The target is holo-[acyl-carrier-protein] synthase from Sutterellaceae, an enzyme that attaches a phosphopantetheine arm to acyl carrier protein. The site is mostly a surface of β-strands, mixing hydrophobic, polar and charged side chains.

Target sequence: MIRGIGCDVVEVSRVADVLGKHGERFVERLLTENERPLYRKRKALGDSHALAFVASRWAVKEAVSKALGTGIAEDVTFQSMEVMHNAKGAPLMLFKDPLKERLMQEGLFVHVSITDEKSVVAAFAVAEQRS

The starting design is a 63-residue, three-helix minibinder: ERPSLRAVLEQLDSEQLEEFMREADRRNKRLLAAIEKSGMKREDKERLARRMMRKAARRILRR

In silico complex, binder last:
Amino acid sequence: MIRGIGCDVVEVSRVADVLGKHGERFVERLLTENERPLYRKRKALGDSHALAFVASRWAVKEAVSKALGTGIAEDVTFQSMEVMHNAKGAPLMLFKDPLKERLMQEGLFVHVSITDEKSVVAAFAVAEQRS
Amino acid sequence: ERPSLRAVLEQLDSEQLEEFMREADRRNKRLLAAIEKSGMKREDKERLARRMMRKAARRILRR
Repeated sequence: MIRGIGCDVVEVSRVADVLGKHGERFVERLLTENERPLYRKRKALGDSHALAFVASRWAVKEAVSKALGTGIAEDVTFQSMEVMHNAKGAPLMLFKDPLKERLMQEGLFVHVSITDEKSVVAAFAVAEQRS
Repeated sequence: ERPSLRAVLEQLDSEQLEEFMREADRRNKRLLAAIEKSGMKREDKERLARRMMRKAARRILRR
């Protein structure tokens, strides 16, 4: 059963604007401790790589929050969601408590799709209830 | 009246949902290419994305 869906589109220029206004504090709010080393690797490659990385994480976390029904609110926070990749390079969503526990109790599985081009990122999320 | 994207997705079985997620990756790429050319507002981009996903889901359902 589909509990919810979310879609978000983030323009890379919007990320540049937010970083210009708020500096690295936005990145620290958006990314988990485990995601920050990945961001630093991309930043070492150049500003465009760093911006694309931030845009991708922002877009997918927003899409997932919409699929879960609240947006970024309550136990659905930027820090309670973590995007890693499996050995094949596909995105892997990880959740932290208390959100992780709630999703397990509700039998919710979250599917994600993240696609980027030069200036935009699109993310799509489906929250499926299996139990 | 058109059914919502959720309503269409709820009609898919597990195998069809996995196929839809694979198709979503391809659709997102096409969508981004169109968006880069268009100059649409953000709200219109999200509305277009949902419409395209609904079409993809309906195609899979009809198989």

All structures and effects on binding described here are computed, not measured. Each step makes replacements in the template, the best binder so far, and is compared with it.

## Step 1: R6A/E10M

On binder helix 1, R6 hydrogen-bonds to the backbone of target R3, and E10 rests against target I2. Predicted binding is weaker. No reliable binding mode emerges; losing the hydrogen bond may contribute.

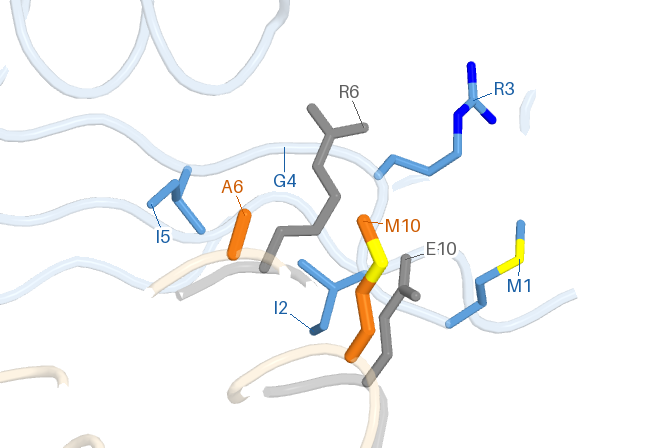
R6A/E10M near target I2 and R3, with old side chains gray, new ones orange and target residues blue. These views use one predicted model apiece and draw its polar contacts as dashes; the text goes by what most predictions agree on, which may be fewer bonds.

## Step 2: R6W/L32M

R6 changes again, alongside L32 on helix 2, which lies against target T115 to E117 and V120 to A122. The pair is predicted to impair binding. The binder's placement is uncertain, so neither replacement can be singled out.

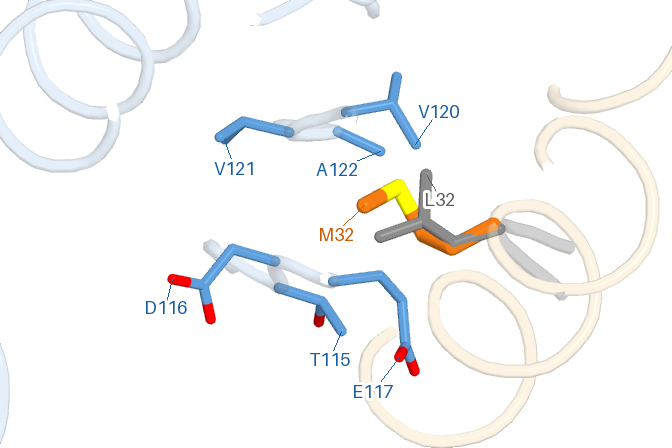
L32M beside target T115 to E117 and V120 to A122.

## Step 3: L5W/K45V

L5 on helix 1 contacts target I5 and F124, while K45 on helix 3 touches target V9 and forms a salt bridge with target E11. Computed binding goes down, leaving no dependable pose. Valine cannot keep the bridge, and tryptophan may fit poorly.

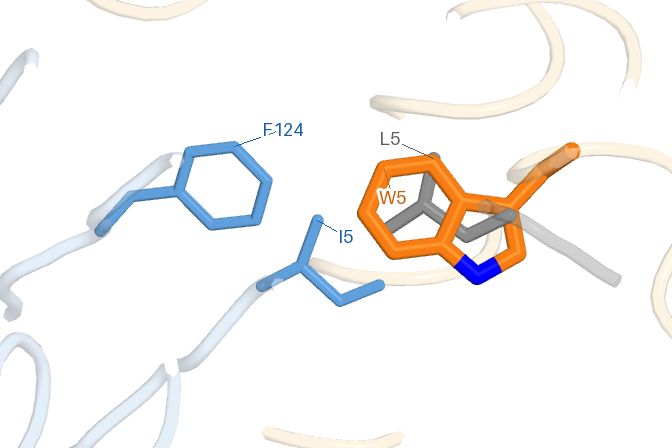
L5W beside target I5 and F124.

## Step 4: L17H/A24H

On helix 2, L17 leans on target E128 and A24 grazes target S113. This variant is expected to be a weaker binder. Its contacts are unresolved, though polar rings may be awkward substitutes for these aliphatic side chains.

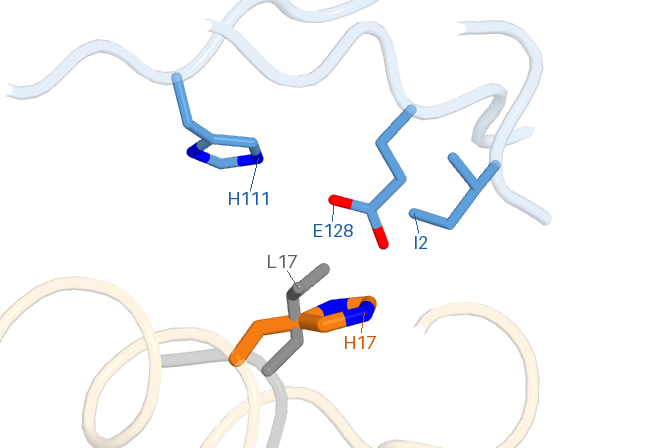
L17H among target I2, H111 and E128.

## Step 5: L5Q/A49S

L5 sits against target I5 and F124, and A49 on helix 3 brushes target C7. The replacements are predicted to be deleterious. No clear pose results, but both plausibly put polar groups where the surface prefers nonpolar ones.

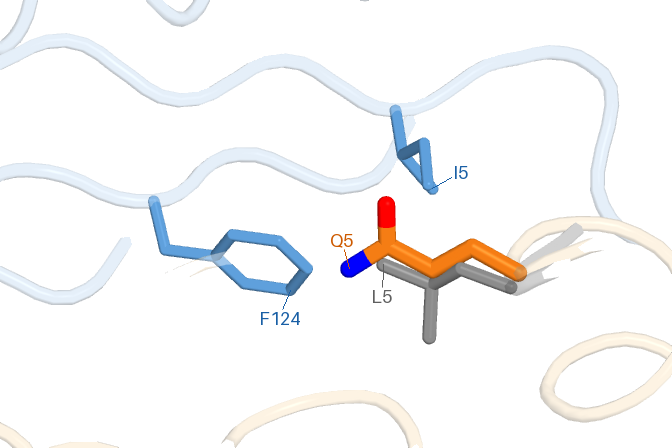
L5Q beside target I5 and F124.

## Step 6: K29D/E36D

K29 on helix 2 lightly touches target T115 and E117, while loop residue E36 hydrogen-bonds to target S119. Computed binding falls. The geometry is uncertain, but D29 might repel target E117, and the shorter D36 might miss its partner.

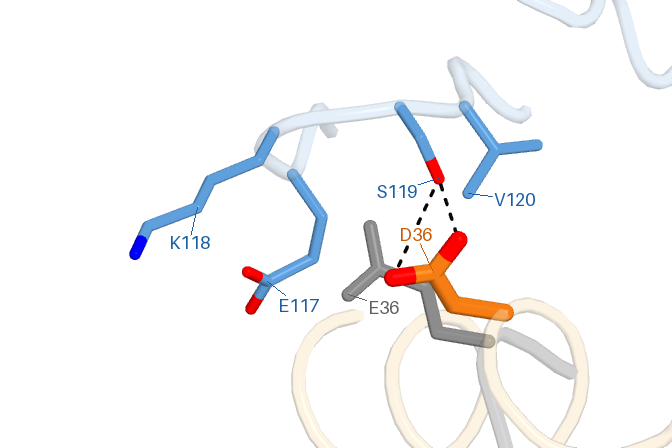
E36D near target E117 to V120.

## Step 7: L9Y/L32I

L9 on helix 1 skims target I2, I5 and V126; L32 covers the patch around target V120. Predicted binding is weaker, so the starting design remains the template. Without a trustworthy pose, tyrosine's bulk and isoleucine's lower helix propensity are only candidate explanations.

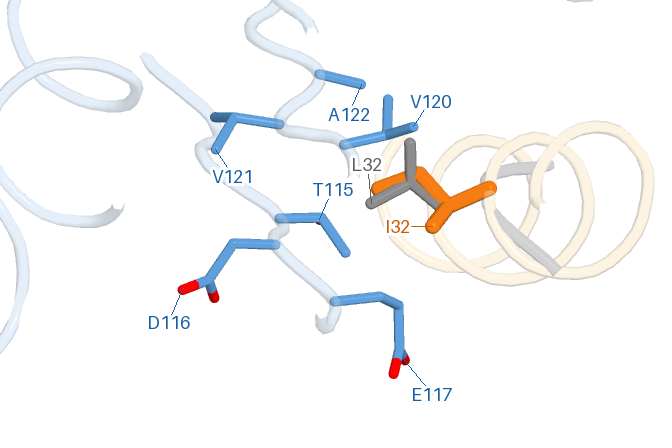
L32I beside target T115 to E117 and V120 to A122.

## Step 8: R42E/M53H

On helix 3, R42 forms a salt bridge with target D8 and hydrogen-bonds to the backbone of target V9, but lies near the target's positive R14 and K66. M53 contacts target F124. Computed binding goes up, and this becomes the template.

H53 keeps the contact with target F124, and binder R6, E10 and N28 gain contacts. E42 sits near the target's negative E11, yet escaping the positive-charge repulsion may outweigh that cost. Histidine could also contribute.

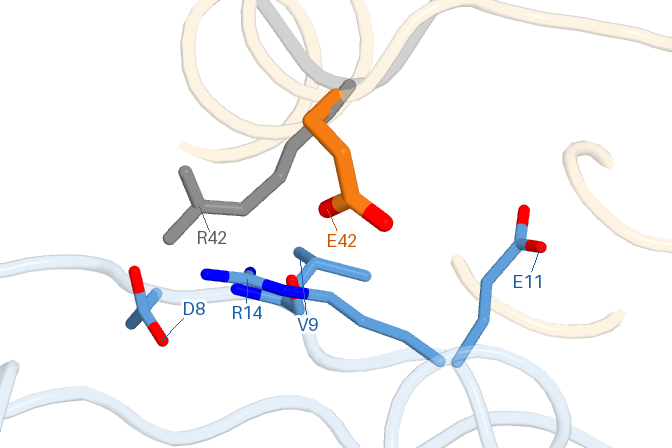
R42E among target D8, V9, E11 and R14.

## Step 9: F20M/E46S

F20 on helix 2 meets target F124. E46 on helix 3 touches target C7 and, though near target D8, forms a salt bridge with target K66. Predicted binding is far weaker, with no settled pose. Losing the aromatic pairing, the bridge or both is the likely cause.

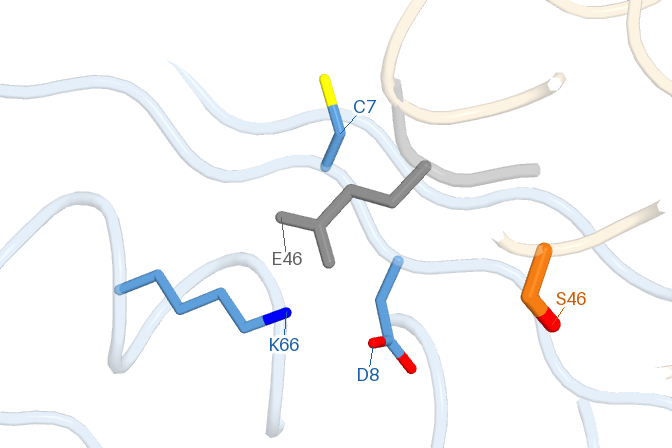
E46S, laid onto the template's pose, near target C7, D8 and K66.

## Step 10: A24F/M40L

A24 just reaches target S113, and loop residue M40 has no lasting target contact. Computed binding drops sharply. The binder cannot be placed reliably, but as with histidine in step 4, a ring at position 24 may lack room.

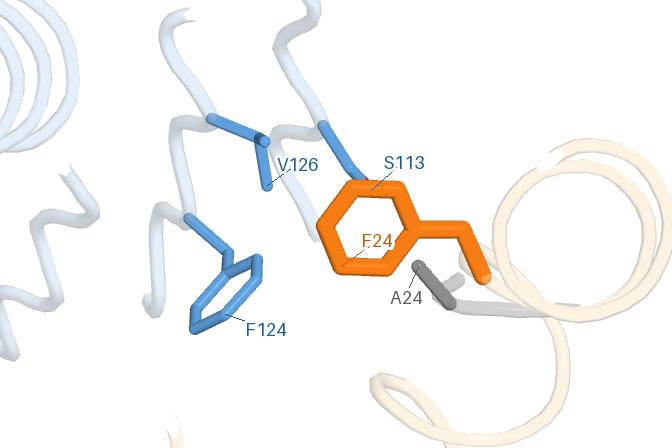
A24F near target S113, F124 and V126.

## Step 11: E42R/A49D

E42 lies near target E11, and A49 now rests on target C7. The variant is expected to be a much weaker binder, and its pose is unclear. Arginine may restore the earlier repulsion, while aspartate may bury a charge.

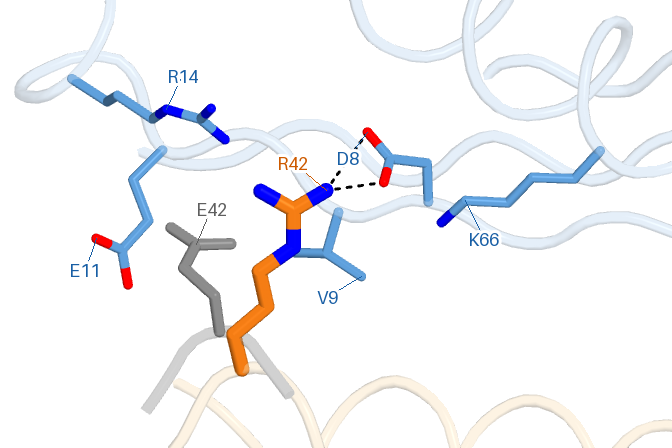
E42R among target D8, V9, E11, R14 and K66.

## Step 12: N28G/A33K

On helix 2, N28 hydrogen-bonds to target T115 and contacts target A122; A33 has no consistent partner. The pair is predicted to be beneficial and is carried forward.

G28 only grazes target T115, as K33 does target E117. However, binder K29 gains a salt bridge with target E117 and a hydrogen bond to the backbone of target D116, while binder D25 moves its hydrogen bond from target T115 to S113. The benefit may come from the helix settling differently.

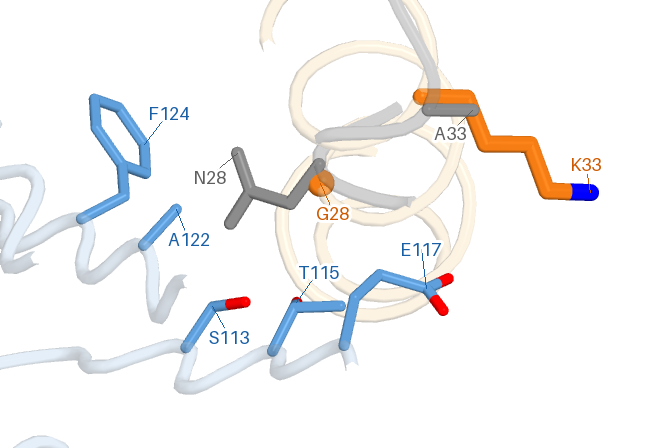
N28G/A33K near target S113, T115, E117 and A122.

## Step 13: E10N/S14Q

E10 touches target I2 and hydrogen-bonds to its backbone, while S14 on helix 2 makes no persistent contact. Predicted binding is stronger, and both replacements join the template.

N10 preserves both interactions without a charge, and Q14 brushes target E128. Binder L17, M21 and E36 lose interactions, so the contacts do not explain the gain.

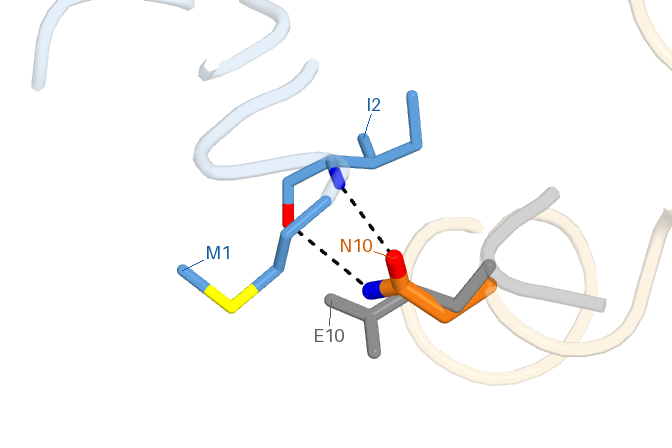
E10N beside target M1 and I2.

## Step 14: K29N/R50K

K29 engages target T115, D116 and E117, and R50 on helix 3 lies against target C7. The change is predicted to be about neutral, so the template stays.

N29 retains only target T115, and K50 shifts to target I5. The salt bridge from K29 may be dispensable, unless K50 compensates.

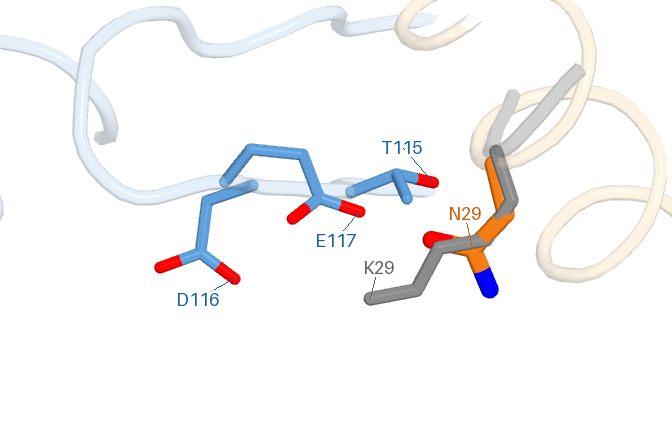
K29N beside target T115, D116 and E117.

## Step 15: D25S/L31W

On helix 2, D25 hydrogen-bonds to target S113, and L31 skims target V9 and A122. This pair is predicted to impair binding.

S25 hydrogen-bonds through its backbone to target S113 and also bonds to the backbone of target I114, while W31 scarcely reaches target A122. Binder K33 and E36 gain contacts, but I35 and A49 lose theirs with target V9 and C7, respectively. That lost packing may outweigh the gains.

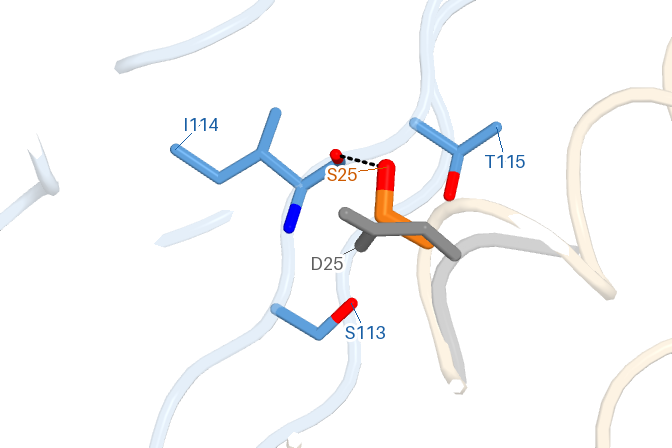
D25S beside target S113, I114 and T115.

## Step 16: R2A/R50I

Loop residue R2 has no regular target partner, and R50 contacts target C7. Computed binding rises, and both replacements are kept.

A2 remains unengaged, I50 still meets target C7, and binder E36 gains contacts with target S119 and V120. Isoleucine may suit the fairly nonpolar cysteine better, though removing positive charge could also matter.

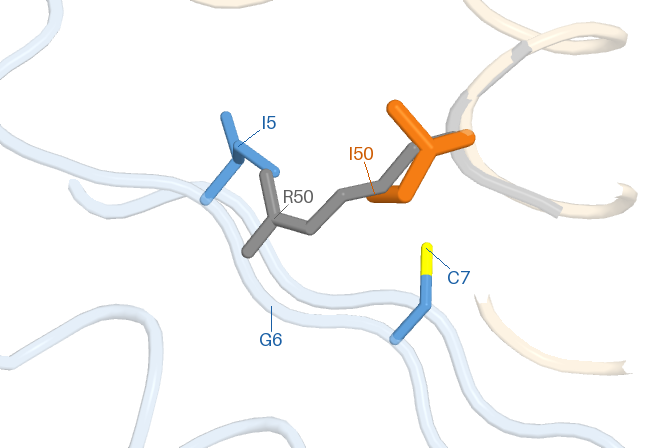
R50I near target I5, G6 and C7.

## Step 17: R6I/A49L

R6 lies against target I2 and R3 and hydrogen-bonds to their backbone; A49 touches target C7. The pair is predicted to improve binding and enters the template.

I6 trades those hydrogen bonds for packing across target I2, G4 and I5, while L49 stays on target C7. Binder L9 and M21 gain hydrophobic contacts as L32 loses some packing. Medium-sized aliphatic side chains probably cover these strands better, although neither replacement was tested alone.

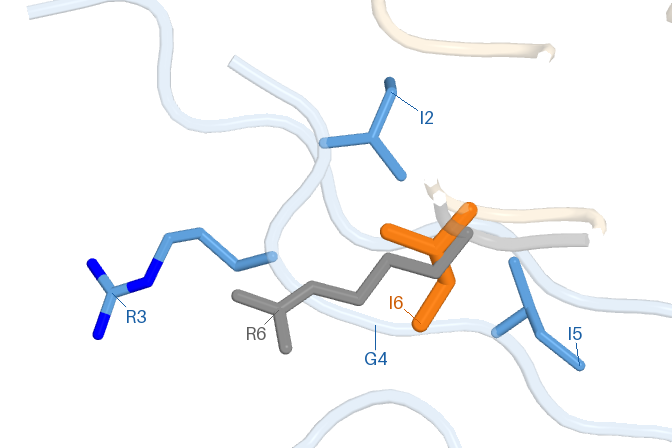
R6I beside target I2, R3, G4 and I5.

## The final design

The step 17 design is the best overall, with far stronger predicted binding than the start. It carries R2A/R6I/E10N/S14Q/N28G/A33K/R42E/A49L/R50I/M53H.

Final sequence: EAPSLIAVLNQLDQEQLEEFMREADRRGKRLLKAIEKSGMKEEDKERLLIRMHRKAARRILRR

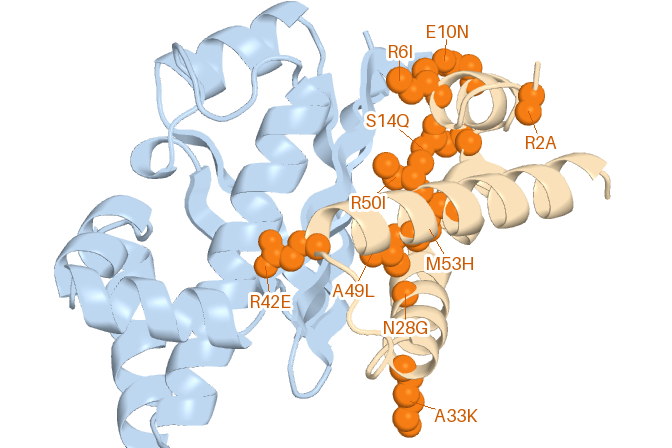
The final complex, with the target pale blue, the binder pale orange and side chains that differ from the start as orange spheres.

Because replacements came in pairs, preferences at single positions are inferences. The predictions favor nonpolar coverage of the strands: binder L5, I6, L9 and L17 around target I2 and I5, F20 and M21 against target F124, and L49 and I50 on target C7. Binder H53 also meets target F124, and L32 covers target V120.

They also favor matched polar partners. Binder N10 hydrogen-bonds to the backbone of target I2, and D25 to target T115. In the final model, binder E42, K45 and E46 form salt bridges with target R14, E11 and K66, respectively, suggesting acids at 42 and 46 and a base at 45.

In the binder, the predictions argue against rings at 24, arginine at 42, serine or aspartate at 49, tryptophan or glutamine at 5, methionine or isoleucine at 32, and giving up F20 and E46 together.